# Fitting an antibody to a Rhizobium Lrp/AsnC domain

A loop glutamate, met by arginines from both chains of the starting antibody Fv, marks this site on an Lrp/AsnC ligand binding domain-containing protein from an unclassified Rhizobium. All structures and outcomes here come from computational prediction, not measurement.

Target: MTTCVFVQLQCKPGKAYDVADRVYEREIASEIYSTSGEFDLLIKLYIPDRQDIGHFINNNILGIDGISRSLTTMTFKAF

Starting design: VH: EVQLQQSGAELVRPGASVKLSCTASGFDIYNSFIHWVKQRPEQGLEWIGRILVVRGLTRYAPKFQDKATITADTSSNTAYLQLSSLTSEDTAVYYCTRFEPGYLWKLDYWGQGTTLTVSS VL: DIQMTQTTSSLSASLGDRVTISCRASQDIDYALNWYQQKPDGTVKLLIYYTDDLYSGVPSRFSGSGSGTDYSLTISNLEQEDIATYFCQQSYSTVRTFGGGTKLEIK

Numbering runs sequentially along each chain. Binder residues are marked heavy or light; unmarked residues, like that glutamate, Glu27, are the target's. Each trial modifies the incumbent, the best design so far.

## CDR-H3 and its neighbours

Problem 1. What do heavy P101Y and light D53E do?

Solution. Predicted binding is weaker. Heavy Pro101 rests against Ser30, whereas tyrosine only grazes it, and heavy Leu104 loses Thr2, suggesting that the ring fits awkwardly. Either light-chain acid merely brushes Met1.

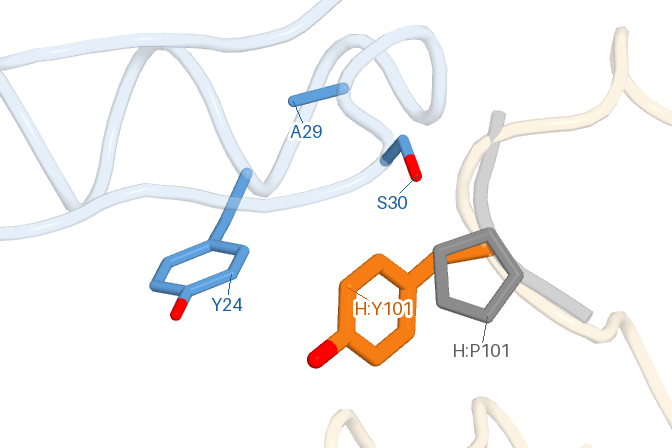
Heavy P101Y, with the old side chain gray, the new orange, and target Tyr24, Ala29 and Ser30 blue. Throughout, dashed lines are the polar contacts of just the one model drawn; the text counts only contacts that most of the models share.

Problem 2. How do heavy V53S, F99L and L104R fare with light D30E?

Solution. They are predicted to be helpful and become the incumbent. Heavy Leu104 lies against Thr2 and Pro48; arginine instead lies along Glu27 and Ile28, hydrogen-bonds to Asn60 and the Arg26 backbone, and pairs backbones with Glu27. This polar network plausibly drives the gain, though no change is isolated.

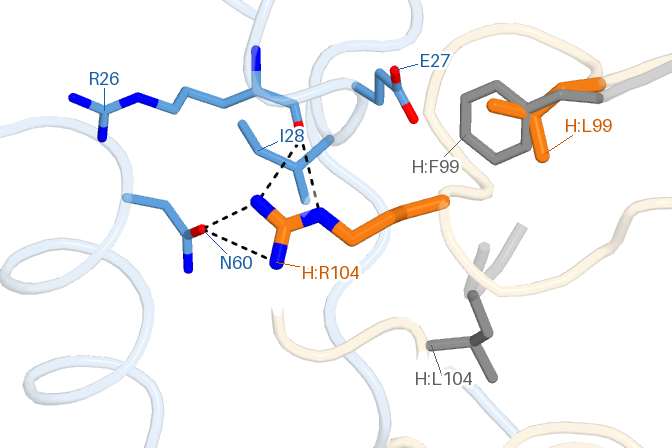
Heavy L104R and F99L near Arg26, Glu27, Ile28 and Asn60, with the old binder superimposed on the new pose.

Problem 3. What follows from heavy R50G, R55K and L57Y with light T94Y?

Solution. The modelled interaction gets weaker. In CDR-H2, heavy Arg50's salt bridge to Glu27 and heavy Arg55's to Asp21 disappear. New hydrogen bonds, including heavy Tyr57 to Asp21, apparently cannot compensate on this acidic surface.

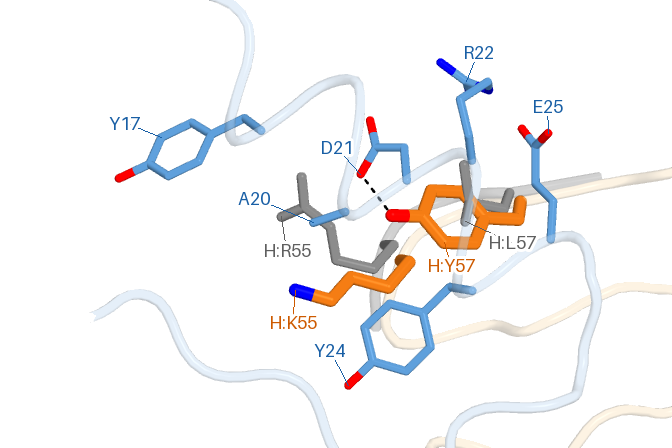
Heavy L57Y and R55K beside Asp21, Tyr24 and Glu25.

Problem 4. What about light D52F and D53A, in CDR-L2?

Solution. The pair is predicted to be harmless, but the incumbent stays. Light 52 trades its salt bridge with target Arg50 for ring packing, perhaps an even exchange, and light 53 loses only a faint Met1 contact.

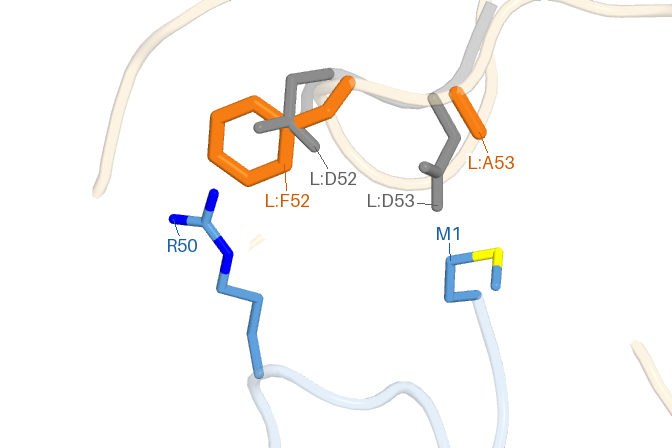
Light D52F and D53A with target Met1 and Arg50.

Problem 5. How do heavy P101A and R104F perform with light D52T and Y92F?

Solution. Predicted binding is much weaker. Phenylalanine cannot form heavy Arg104's side-chain hydrogen bonds and settles on Thr2 and Pro48, as leucine does. Heavy Gly102's backbone bond to Ala29 and light Asp52's salt bridge also vanish, so the blame may be shared.

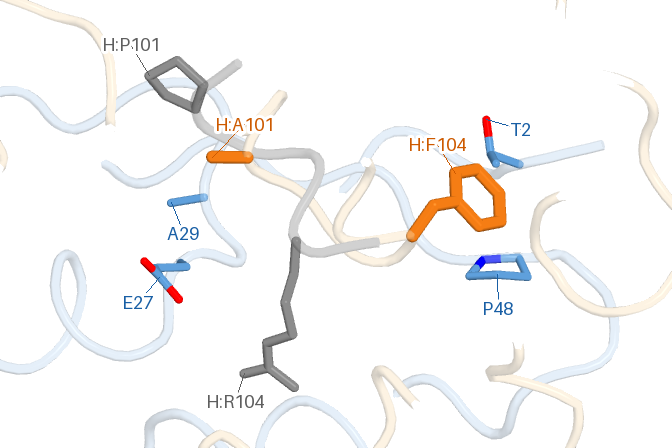
Heavy R104F and P101A near Thr2, Glu27, Ala29 and Pro48, with the old binder overlaid on the new pose.

## Aromatic contacts and the CDR-H3 backbone

Problem 6. What happens with heavy F33T and R55K?

Solution. The pair is predicted to be harmful. Lysine keeps the Asp21 salt bridge here, so the likelier cost lies in CDR-H1, where the small threonine scarcely reaches Glu27, against which heavy Phe33 rests.

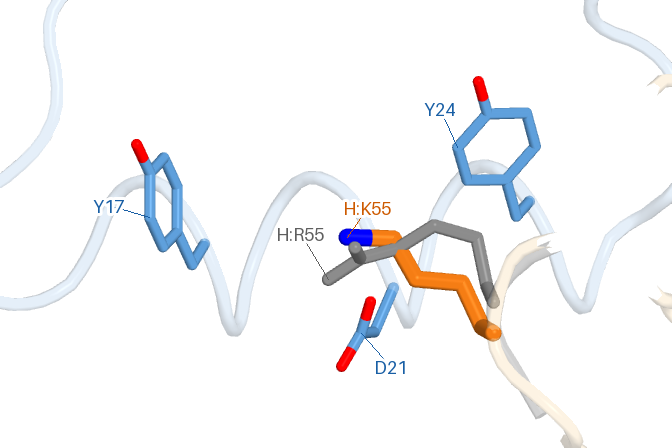
Heavy R55K beside Tyr17, Asp21 and Tyr24.

Problem 7. And with heavy Y103S and W105Y?

Solution. The modelled interaction weakens. Serine gives up heavy Tyr103's packing against Tyr46, while heavy 105 keeps Pro48 but loses Phe56. Both smaller side chains probably bury less nonpolar surface.

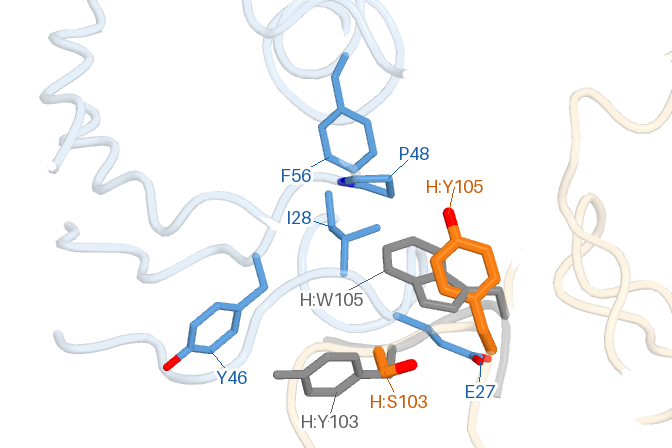
Heavy W105Y and Y103S among Tyr46, Pro48 and Phe56.

Problem 8. What comes of heavy R55W and W105L with light Y31W and Y50W?

Solution. Predicted binding becomes far weaker. Heavy Leu105 leaves Pro48 and Phe56. The new tryptophans still pack, but without heavy Arg55's salt bridge to Asp21 or light Tyr50's hydrogen bond to Gln51. Bulk seems a poor substitute for those polar partners.

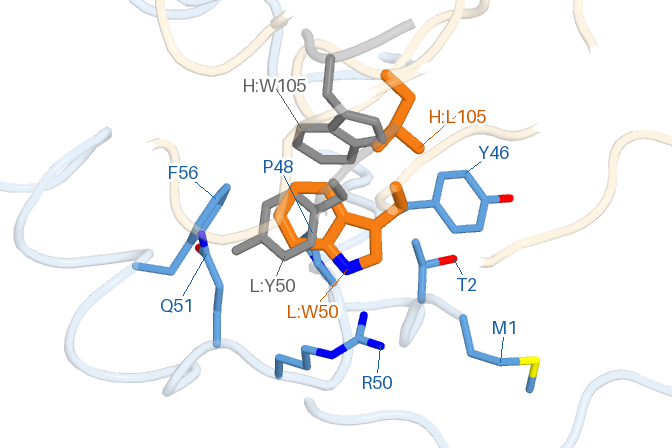
Light Y50W and heavy W105L near target Pro48, Arg50, Gln51 and Phe56.

Problem 9. How do heavy P101F and G102L compare with the incumbent?

Solution. They are predicted to be harmful. Phenylalanine, like proline, only skims Ala29 and Ser30, and replacing heavy Gly102 removes the backbone hydrogen bond to Ala29. That close approach may require glycine's small size or flexibility.

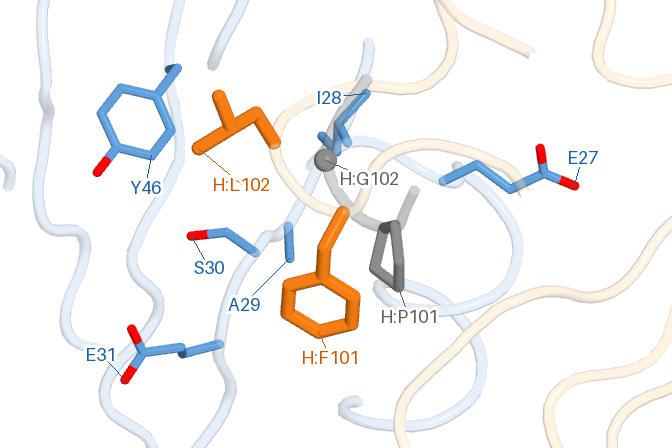
Heavy G102L and P101F beside Ile28, Ala29, Ser30 and Tyr46.

## The light-chain loops

Problem 10. What is the effect of heavy W105F with light E30V, Y50D and T94N?

Solution. The modelled interaction gets much weaker. Light Tyr50 covers target Pro48, Arg50 and Gln51 and hydrogen-bonds to the last; the short aspartate hardly reaches this patch. Heavy Arg104 also loses its bonds to Arg26 and Asn60, which may add to the cost.

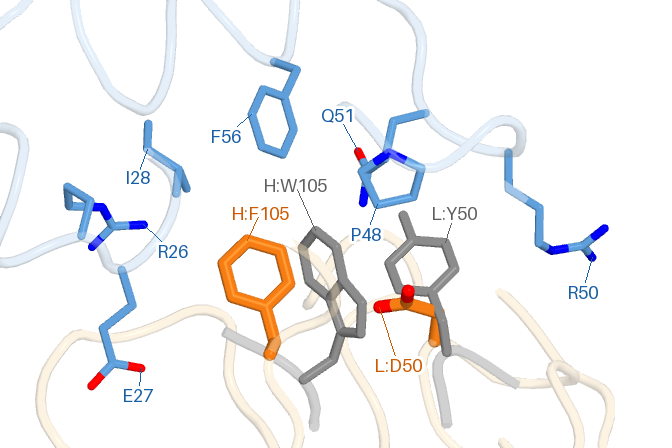
Heavy W105F and light Y50D near target Ile28, Pro48, Arg50 and Phe56.

Problem 11. What do light E30Q and Y31E do in CDR-L1?

Solution. Predicted binding is essentially unchanged, and the incumbent stands. Light 30 retains its backbone hydrogen bond with Gln51, and light 31 still leans on target Arg50, suggesting tolerant positions.

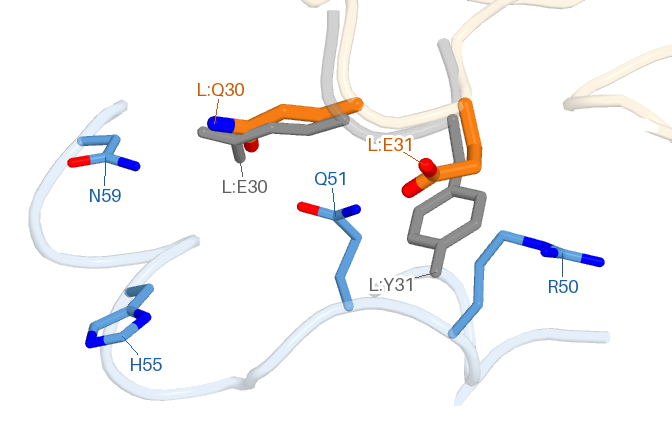
Light E30Q and Y31E beside target Arg50, Gln51 and His55.

Problem 12. What about light E30Y and R96E?

Solution. Together they are predicted to be harmful. Light Tyr30 gains contact with His55, but in CDR-L3, light Arg96's salt bridge gives way to a negative charge beside Glu27. Repulsion is the likely cost.

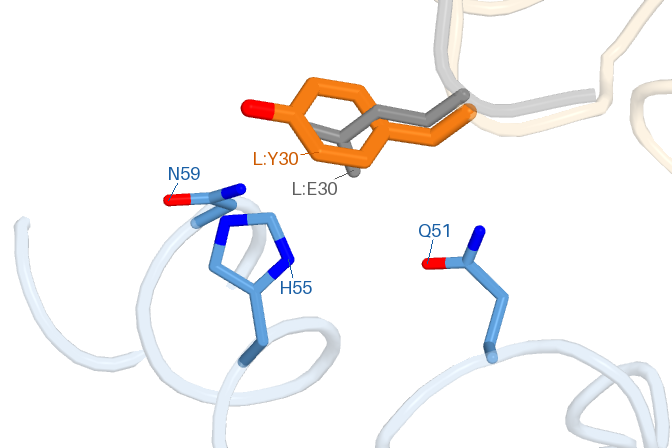
Light E30Y with Gln51, His55 and Asn59.

## The Glu27 loop and adjoining helix

Problem 13. How do heavy Y103S and R104P fare?

Solution. Predicted binding is weaker. Serine again loses Tyr46. Proline has neither arginine's side-chain donors nor a backbone NH, and heavy 104's bonds to Arg26, Glu27 and Asn60 disappear. Either loss could contribute.

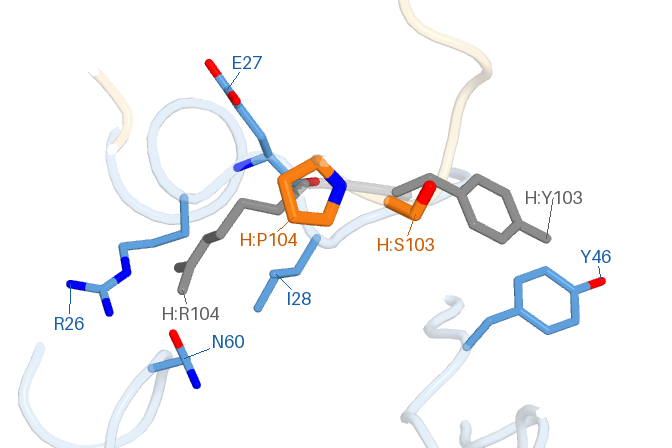
Heavy R104P and Y103S near Arg26, Glu27, Tyr46 and Asn60.

Problem 14. What follows from heavy L57Y, L99H and G102T with light Y31Q?

Solution. The set is predicted to be very harmful. Heavy 57, heavy 99 and light 31 keep their packing, but heavy Thr102 loses glycine's Ala29 bond and takes over Tyr46 from heavy Tyr103. Heavy Arg104's bonds to Glu27 and Asn60 also go, suggesting a displaced CDR-H3.

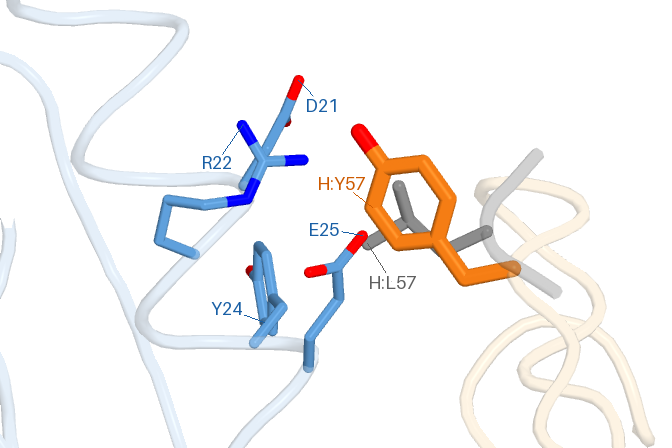
Heavy L57Y beside Asp21, Arg22, Tyr24 and Glu25.

Problem 15. What happens with heavy P101L and light S91G?

Solution. The modelled interaction holds about level, and neither change is kept. Leucine sits more snugly against Ser30 than proline, without evident benefit. Light 91 has no lasting target contact either way.

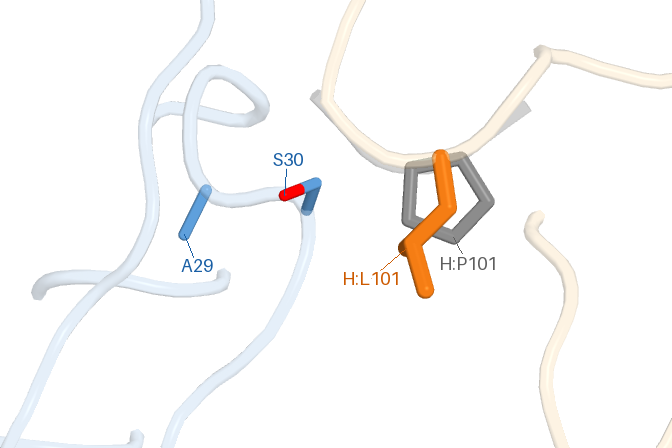
Heavy P101L next to Ala29 and Ser30.

Problem 16. What comes of heavy R50S and light D53E?

Solution. Predicted binding is stronger, giving a new incumbent. Serine surrenders heavy Arg50's Glu27 salt bridge and its bond to the Glu25 backbone, but heavy Phe33 now meets Tyr24 and heavy Arg59 meets Glu25. The longer light Glu53 hydrogen-bonds to Met1's backbone. These gains may outweigh the losses, though light D53E makes no such bond in trial 1, so context seems to matter.

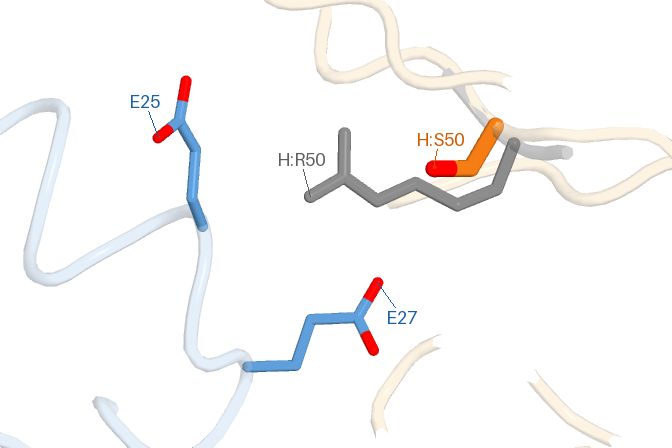
Heavy R50S beside Glu25 and Glu27.

Problem 17. How do heavy V54L and P101L perform?

Solution. The modelled interaction gets stronger, and both join the incumbent. Heavy Val54 makes no lasting contact and heavy Pro101 only marginal ones, whereas both leucines reach Tyr24, with heavy Leu101 also against Ser30. Covering that aromatic ring is a plausible gain, since heavy Leu101 does not pack there in the neutral trial 15.

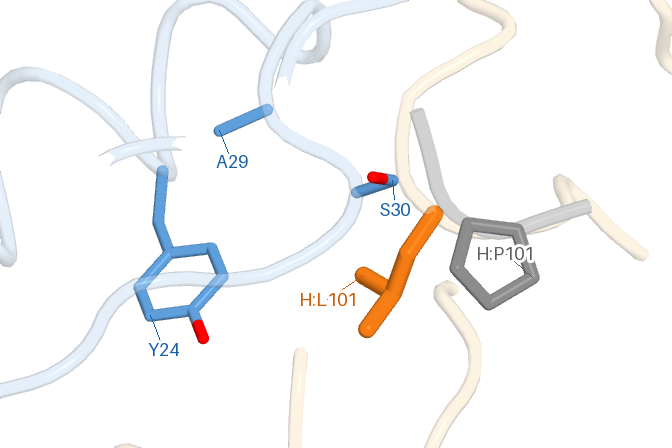
Heavy P101L with Tyr24, Ala29 and Ser30.

Problem 18. What do heavy L101S and Y103M do with light D52Y and R96K?

Solution. They are predicted to be harmful. Methionine keeps Tyr46, lysine keeps the Glu27 salt bridge, and light Tyr52 replaces a salt bridge to target Arg50 with packing and a hydrogen bond. Likelier costs are heavy 101's lost packing against Tyr24 and Ser30 and heavy Gly102's lost bond to Ala29.

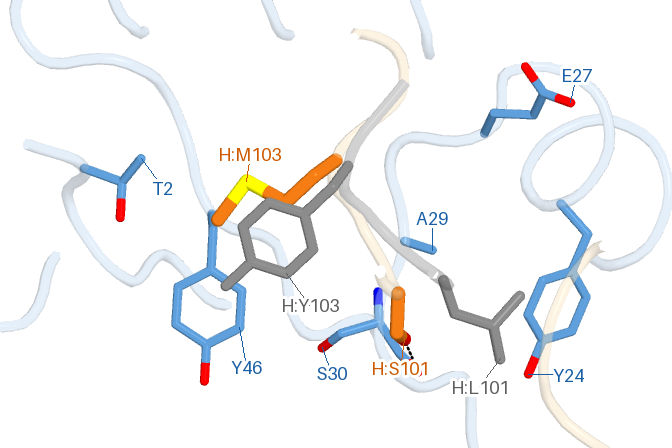
Heavy Y103M and L101S near Tyr24, Ala29, Ser30 and Tyr46.

## The whole interface

The best design comes from trial 17, with predicted binding far stronger than at the start. It carries heavy R50S, V53S, V54L, F99L, P101L and L104R, plus light D30E and D53E.

Final design: VH: EVQLQQSGAELVRPGASVKLSCTASGFDIYNSFIHWVKQRPEQGLEWIGSILSLRGLTRYAPKFQDKATITADTSSNTAYLQLSSLTSEDTAVYYCTRLELGYRWKLDYWGQGTTLTVSS VL: DIQMTQTTSSLSASLGDRVTISCRASQDIEYALNWYQQKPDGTVKLLIYYTDELYSGVPSRFSGSGSGTDYSLTISNLEQEDIATYFCQQSYSTVRTFGGGTKLEIK

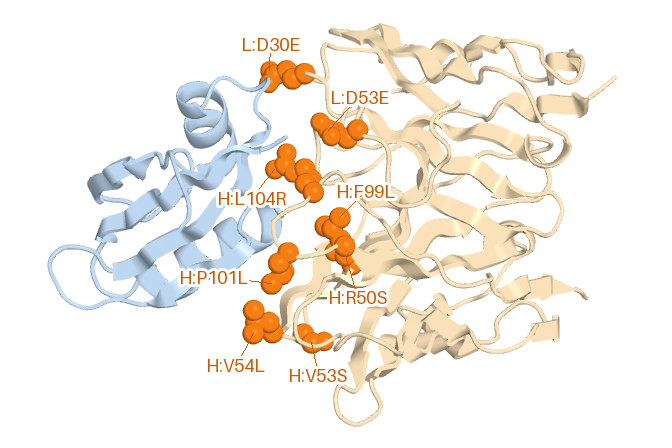
The final complex, with the target pale blue, the binder pale orange and side chains that differ from the start as orange spheres.

Because changes come in groups, preferences at single positions are inferences. Along the Glu27 loop, the predictions favor arginine at heavy 104 for hydrogen bonding, glycine at heavy 102 for backbone pairing, phenylalanine at heavy 33 and a positive charge at light 96; heavy Arg50 appears dispensable. On the helix, they favor leucines at heavy 54 and 101 around Tyr24, and heavy Arg55 opposite Asp21. Across Tyr46, Pro48 and Gln51, they favor aromatic packing from heavy Tyr103, heavy Trp105 and light Tyr50.

Light 30, 31 and 52 look more forgiving. The predictions disfavor an acid facing Glu27, a side chain at heavy 102, aromatic rings at heavy 101, nonpolar residues at heavy 104, and shrinking the central aromatics.